# Nanobody substitutions against a Clostridioides difficile oxidoreductase

The target is an SDR family NAD(P)-dependent oxidoreductase from Clostridioides difficile, possibly a single domain of it. The site comprises a largely hydrophobic helical face and a neighboring strand. The binder is a 121-residue nanobody, numbered sequentially along its chain.

Target sequence: MRKVALVVGGGRSLGEYLSKHLAKVGYNVAIADLNEDNAKKVAEEIKTEFGCKSVGYGCNAIDERQVISTVKAIENDFDRIDLLVYNAGVAVSNKLTDFGY

Starting nanobody: DVQLQESGGGSVQAGGSLTLSCTASGLTFDIVLMGWYRQAPGKERELIATILIGGITVYKDSVQGRFIITRDNTGDNTKSTVTLQMNRLKPEDTAVYYCNTLSFSDMKETWGQGTRVTVSS

Co-folded model of the target and the binder:
Amino acid sequence: MRKVALVVGGGRSLGEYLSKHLAKVGYNVAIADLNEDNAKKVAEEIKTEFGCKSVGYGCNAIDERQVISTVKAIENDFDRIDLLVYNAGVAVSNKLTDFGY
Amino acid sequence: DVQLQESGGGSVQAGGSLTLSCTASGLTFDIVLMGWYRQAPGKERELIATILIGGITVYKDSVQGRFIITRDNTGDNTKSTVTLQMNRLKPEDTAVYYCNTLSFSDMKETWGQGTRVTVSS
Repeated sequence: MRKVALVVGGGRSLGEYLSKHLAKVGYNVAIADLNEDNAKKVAEEIKTEFGCKSVGYGCNAIDERQVISTVKAIENDFDRIDLLVYNAGVAVSNKLTDFGY
Repeated sequence: DVQLQESGGGSVQAGGSLTLSCTASGLTFDIVLMGWYRQAPGKERELIATILIGGITVYKDSVQGRFIITRDNTGDNTKSTVTLQMNRLKPEDTAVYYCNTLSFSDMKETWGQGTRVTVSS
């Protein structure tokens, strides 16, 4: 079963690089960004370039309600999150409840 | 700019171990990741191991549990060293191994010259 990474801020800059980097190493990648169009664009590039599952989400990461909604959408689309990346900081989880959601 | 020096390649029998080293010098304080790629004869270069800022490591499945990436944090702002401990080597691990870094300030990747690893049956 392919591991899943969630990259917050993954639609631009370092986050975009890390999203593609994780795809290269063998992850399916969920991409959350305040700019939903950027997240979706990076997800499409990942699918095209690496042939893995990737989905982009619009999410204001400081808005708890949006974060909860986004995590639920990711759960429906991917069934797991194994790695969480934000501002190059990293958390690892085998279960969604490890992040307090 | 960042300059990379790789070392530690060589020949080993299947089941053996090697340690690769990569030292980044120059303006290294904004390096946010260092990684190892490899390229076997006739194949595309593939990313096999990365250490991120914050110390978390990720591995391609084919090397998970056999290879260990570590970073030396001994306090010299002008140099950063990463190692790849390769254990239980297989003939399929024969490749040229490249160190790679990403600098955050300009999003610039830097690549080493490569070090050859040969694993005999």

Initially, the nanobody's CDR3 covers target Ser13, Leu14 and Tyr17, while CDR1, CDR2 and framework residues follow the helix through His21, Lys24 and Val25. CDR2 also reaches target Val90. All structures here are modeled, and every binding effect is a prediction drawn from them. Substitutions always refer to the nanobody, and each candidate is built on and compared with the working design, the best so far.

## Leu33Gln and Tyr59Thr

Leu33Gln with Tyr59Thr is predicted to bind far more weakly than the starting design. In CDR1, Leu33 lies against target Tyr17 and His21, whereas CDR2 Tyr59 only grazes target Val25. The candidate has no reliable binding mode. A polar amide may suit those rings poorly, although Thr59 could also contribute.

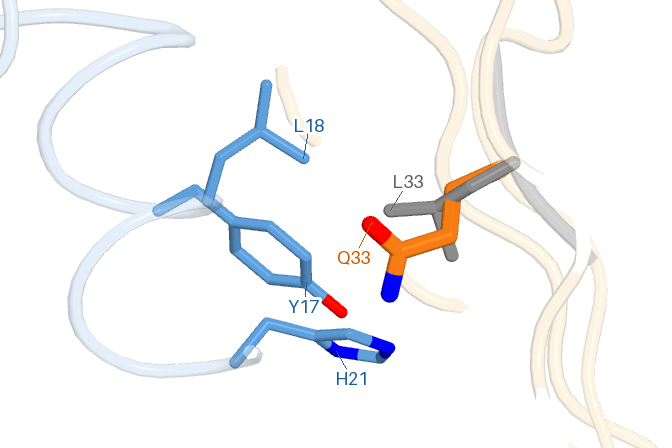
Leu33Gln overlaid on the earlier pose near target Tyr17, Leu18 and His21, with the old side chain gray, the new one orange and target residues blue. The close-ups each come from a single predicted structure, whose polar contacts are dashed; only those that persist from model to model count as bonds in the text.

## Phe104Val and Asp106Ser

The Phe104Val, Asp106Ser variant engages the target more strongly in the model and becomes the working design. In CDR3, Phe104 rests on target Leu14, which the smaller valine hardly reaches. Position 106 has no persistent contact either way, and nanobody Met107 leaves target Tyr17. The contacts do not explain the gain.

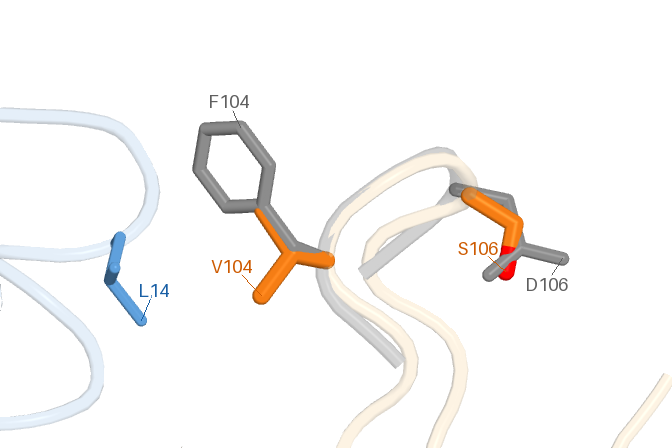
Phe104Val and Asp106Ser, with target Leu14.

## Val32Phe, Leu102Val and Glu109Asp

With Val32Phe, Leu102Val and Glu109Asp applied, binding is expected to fall, so the working design stands. Phe32 extends CDR1's reach from target Leu14 to Leu18, Ala88 and Gly89. In CDR3, Val102 still meets target Tyr17, while the shorter Asp109 keeps its hydrogen bond to that residue but no longer lies against it. The nanobody shifts, and its Lys60 loses a hydrogen bond to the target Lys24 backbone, perhaps because the added bulk displaces it.

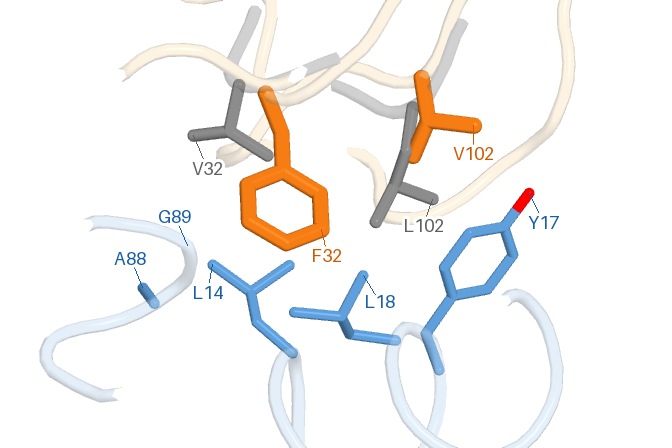
Val32Phe and Leu102Val, with target Leu14, Tyr17, Leu18, Ala88 and Gly89.

## Leu102Phe and Val104Ser

Against the working design, Leu102Phe with Val104Ser is predicted to be stronger, and both are carried forward. Leu102 contacts target Tyr17 alone, whereas the broader phenylalanine ring spans Leu14 and Tyr17. Ser104, like valine, only skims Leu14. Better hydrophobic coverage by Phe102 is the likely explanation, though it is not isolated.

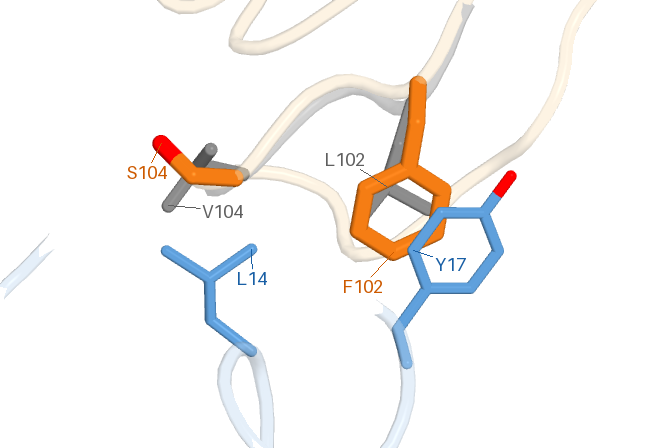
Leu102Phe and Val104Ser, with target Leu14 and Tyr17.

## Thr28Val and Val58Leu

The Thr28Val, Val58Leu variant is modeled to engage the target about as strongly as the working design, which is retained. CDR1 position 28 makes no lasting contact with either side chain. In CDR2, Leu58 keeps valine's contacts with target Val25 and Tyr27 but gives up Leu22, suggesting some latitude in aliphatic shape.

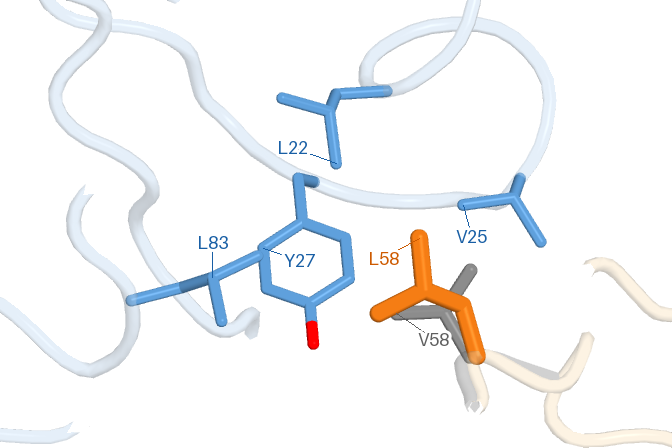
Val58Leu, with target Leu22, Val25, Tyr27 and Leu83.

## Thr50Tyr and Phe102Val

With Thr50Tyr and Phe102Val applied, predicted binding drops sharply, and the candidate is set aside. CDR2 Thr50 sits against target His21 and hydrogen bonds to it, while Phe102 bridges target Leu14 and Tyr17. No dependable pose remains. Tyrosine may be too large beside His21, and valine offers less surface than phenylalanine.

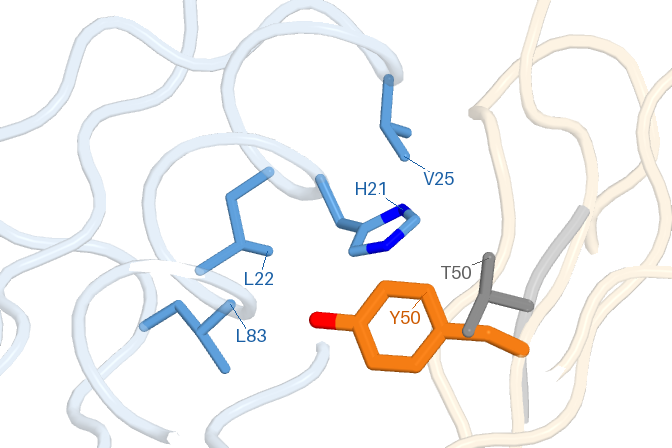
Thr50Tyr, with target His21, Leu22, Val25 and Leu83.

## Leu33Thr and Thr50Ile

Compared with the working design, Leu33Thr with Thr50Ile is computed to be far weaker and is not kept. Both original residues contact target His21, and the candidate's placement is uncertain. Threonine shortens the hydrophobic side chain at 33, while isoleucine removes the hydrogen-bonding hydroxyl at 50. Either could undermine the hold on His21.

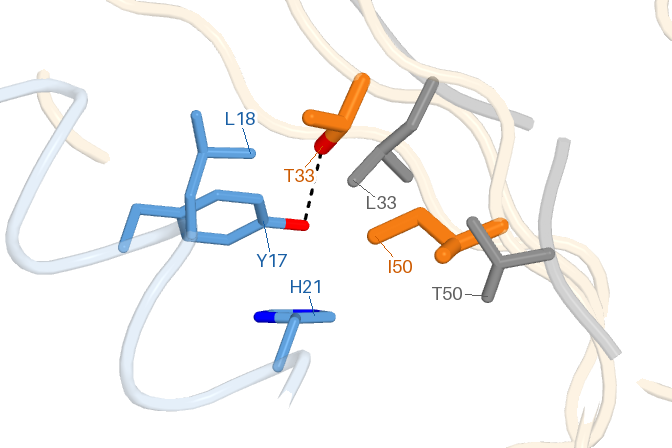
Leu33Thr and Thr50Ile, with target Tyr17, Leu18 and His21.

## Ile56Thr, Ser104Ile and Glu109Ser

The Ile56Thr, Ser104Ile, Glu109Ser variant is predicted to engage the target much less strongly and is discarded. In the working design, CDR2 Ile56 rests on target Val92, Ser104 brushes Leu14, and Glu109 both lines and hydrogen bonds to Tyr17. The candidate finds no convincing pose. Threonine is less hydrophobic and serine probably too short to replace glutamate, so both ends of the interface may suffer.

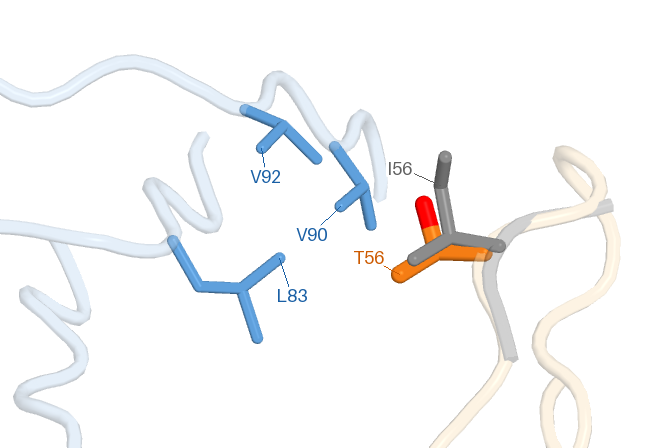
Ile56Thr overlaid on the earlier pose, with target Leu83, Val90 and Val92.

## Val32Ile and Phe102Tyr

With Val32Ile and Phe102Tyr applied, modeled binding is reduced, leaving the working design unchanged. Ile32 adds target Leu18 to valine's Leu14 contact, and Tyr102 preserves the contacts with Leu14 and Tyr17. However, nanobody Met107 loses Leu14. Crowding around that leucine, or a poorly accommodated hydroxyl, might be responsible.

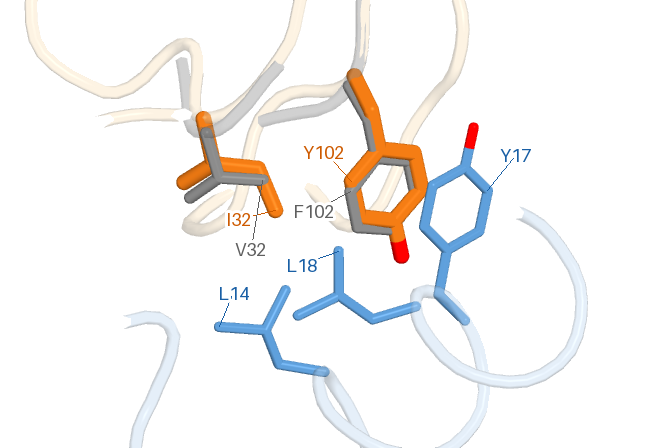
Phe102Tyr and Val32Ile, with target Leu14, Tyr17 and Leu18.

## Val32Asn and Leu52Arg

Relative to the working design, Val32Asn with Leu52Arg is predicted to be much weaker and is dropped. Val32 contacts target Leu14, while CDR2 Leu52 by now has no consistent partner. The candidate cannot be placed reliably. An amide and a positive charge may both be costly near this hydrophobic surface.

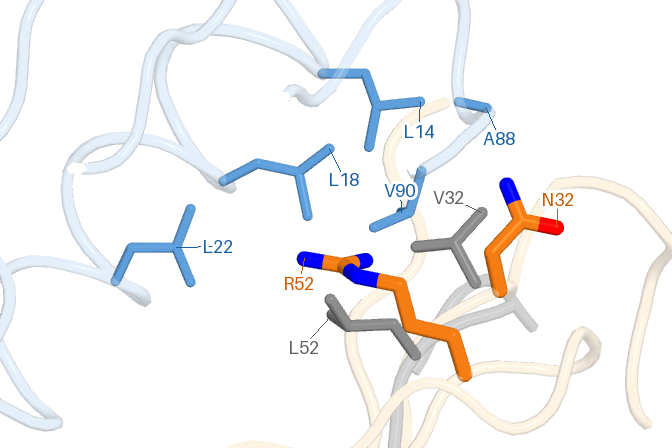
Leu52Arg and Val32Asn overlaid on the earlier pose, with target Leu14, Leu18, Leu22, Ala88 and Val90.

## Leu33Asn and Ile56Leu

The Leu33Asn, Ile56Leu variant engages the target far less strongly in the prediction and is not adopted. Leu33 normally meets target Tyr17 and His21, and Ile56 meets Val92, but no trustworthy pose emerges here. Since Ile56Leu preserves hydrophobicity, the polar Asn33 is the likelier cause.

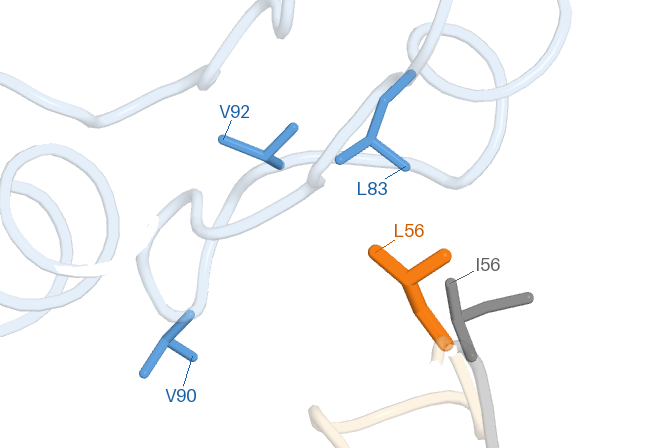
Ile56Leu, with target Leu83, Val90 and Val92.

## Leu52Asp, Tyr59Phe and Ser104Pro

With Leu52Asp, Tyr59Phe and Ser104Pro applied, binding is expected to fall steeply, and the working design stays. None of the original residues makes more than a glancing contact, so the interface does not explain why the pose becomes uncertain. Charge near target Val90, or proline's restriction of the CDR3 backbone, may matter.

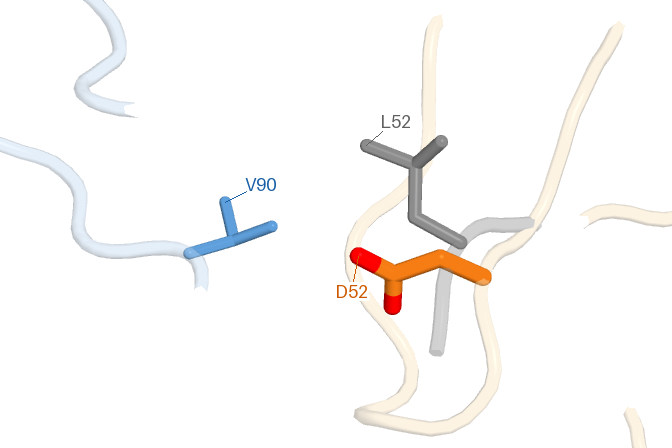
Leu52Asp overlaid on the earlier pose, with target Val90.

## Leu33Asn and Val58Ile

Against the working design, Leu33Asn with Val58Ile is computed to be far weaker and is set aside. Val58 nestles among target Leu22, Val25 and Tyr27, but the candidate has no well-defined placement. Position 58 previously accepted leucine, so suspicion again falls on losing Leu33 from target Tyr17 and His21.

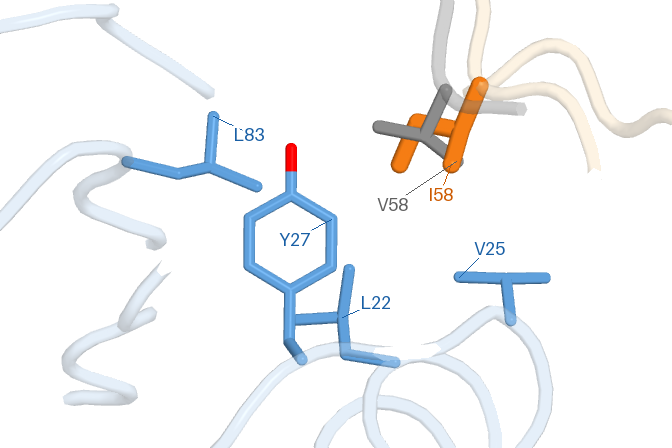
Val58Ile, with target Leu22, Val25, Tyr27 and Leu83.

## Ile53Leu and Phe102Thr

The Ile53Leu, Phe102Thr variant is modeled to engage the target much less strongly and is not retained. CDR2 position 53 trades a marginal contact with target Val90 for one with Ala88. Thr102 hydrogen bonds to and touches target Tyr17 but abandons Leu14. Nanobody Met107 regains Tyr17, while Glu109 no longer lies against it. The new hydrogen bond seems a poor exchange for the ring's hydrophobic coverage.

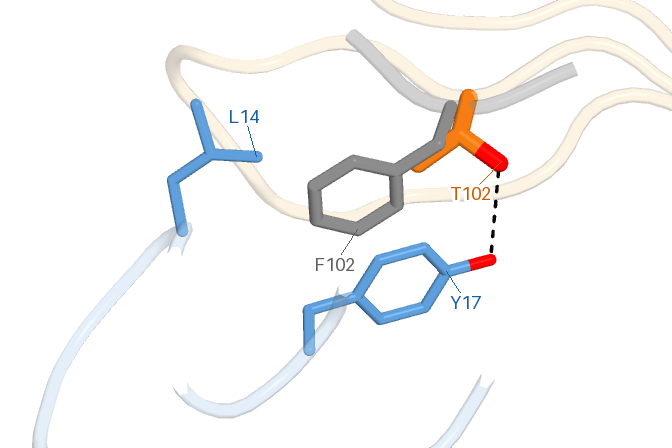
Phe102Thr, with target Leu14 and Tyr17.

## Phe29Ser, Ile31Leu and Ile53Arg

With Phe29Ser, Ile31Leu and Ile53Arg applied, predicted binding is enhanced, and this becomes the working design. CDR1 positions 29 and 31 lack stable contacts before and after. Whereas Ile53 only grazes target Val90, the long arginine hydrogen bonds to the Ala88 backbone, and nanobody Ile56 gains contact with target Ala91. Arg53 plausibly anchors this edge, although indirect CDR1 effects cannot be excluded.

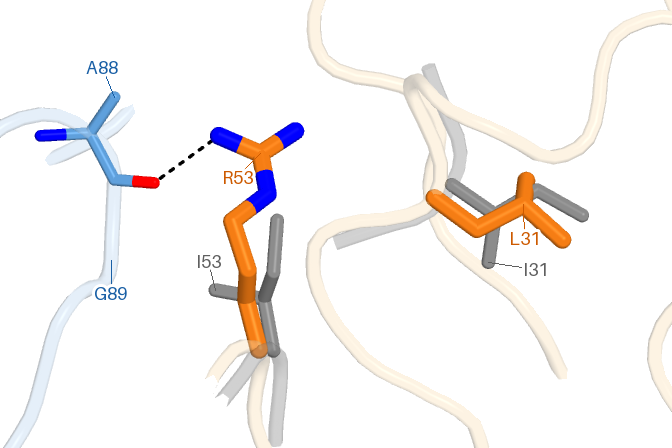
Ile53Arg and Ile31Leu, with target Ala88 and Gly89.

## Phe102Tyr and Glu109Trp

Compared with the working design, Phe102Tyr with Glu109Trp is predicted to be far weaker and is discarded. Phe102 and Glu109 both contact target Tyr17, and the candidate has no credible pose. Tyr102 was compatible with a pose earlier, which points toward tryptophan's bulk and the loss of glutamate's hydrogen-bond acceptor.

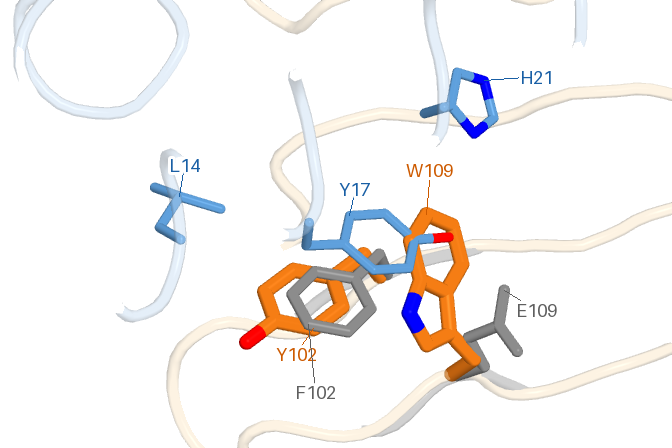
Phe102Tyr and Glu109Trp overlaid on the earlier pose, with target Leu14, Tyr17 and His21.

## Final design

The best design carries Phe29Ser, Ile31Leu, Ile53Arg, Leu102Phe, Phe104Ser and Asp106Ser. It is predicted to bind far more strongly than the starting nanobody, with a confidently modeled interface.

Final nanobody: DVQLQESGGGSVQAGGSLTLSCTASGLTSDLVLMGWYRQAPGKERELIATILRGGITVYKDSVQGRFIITRDNTGDNTKSTVTLQMNRLKPEDTAVYYCNTFSSSSMKETWGQGTRVTVSS

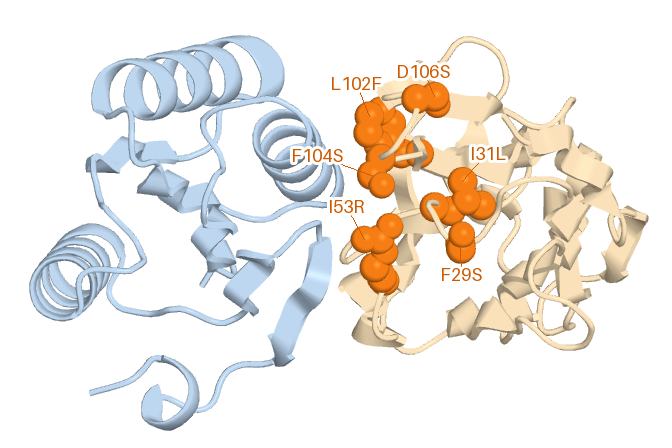
The final complex, with the target pale blue, the nanobody pale orange and side chains that differ from the start as orange spheres.

## What the target wants from a binder

The predictions favor hydrophobic coverage of the target helix. Nanobody Phe102 spans target Leu14 and Tyr17, with compact Val32 and flexible Met107 also on Leu14. Nanobody Leu33 covers target His21, framework Leu47 lies along His21, Lys24 and Val25, and aliphatic Val58 meets Leu22, Val25 and Tyr27. Nanobody Ile56 adds a nonpolar contact with target Ala91.

The favored polar residues have specific partners: nanobody Thr50 with target His21, Glu109 with Tyr17, Tyr37 with Lys24, and Lys60 and Arg53 with the Lys24 and Ala88 backbones, respectively. Small serines suffice at nanobody positions 104 and 106.

The predictions argue against polar residues at nanobody position 33, larger or polar ones at 32, charge at 52, and replacing Thr50, Phe102 or Glu109. Because every candidate combines substitutions, these preferences are inferences, best supported where they recur, as at positions 33 and 102.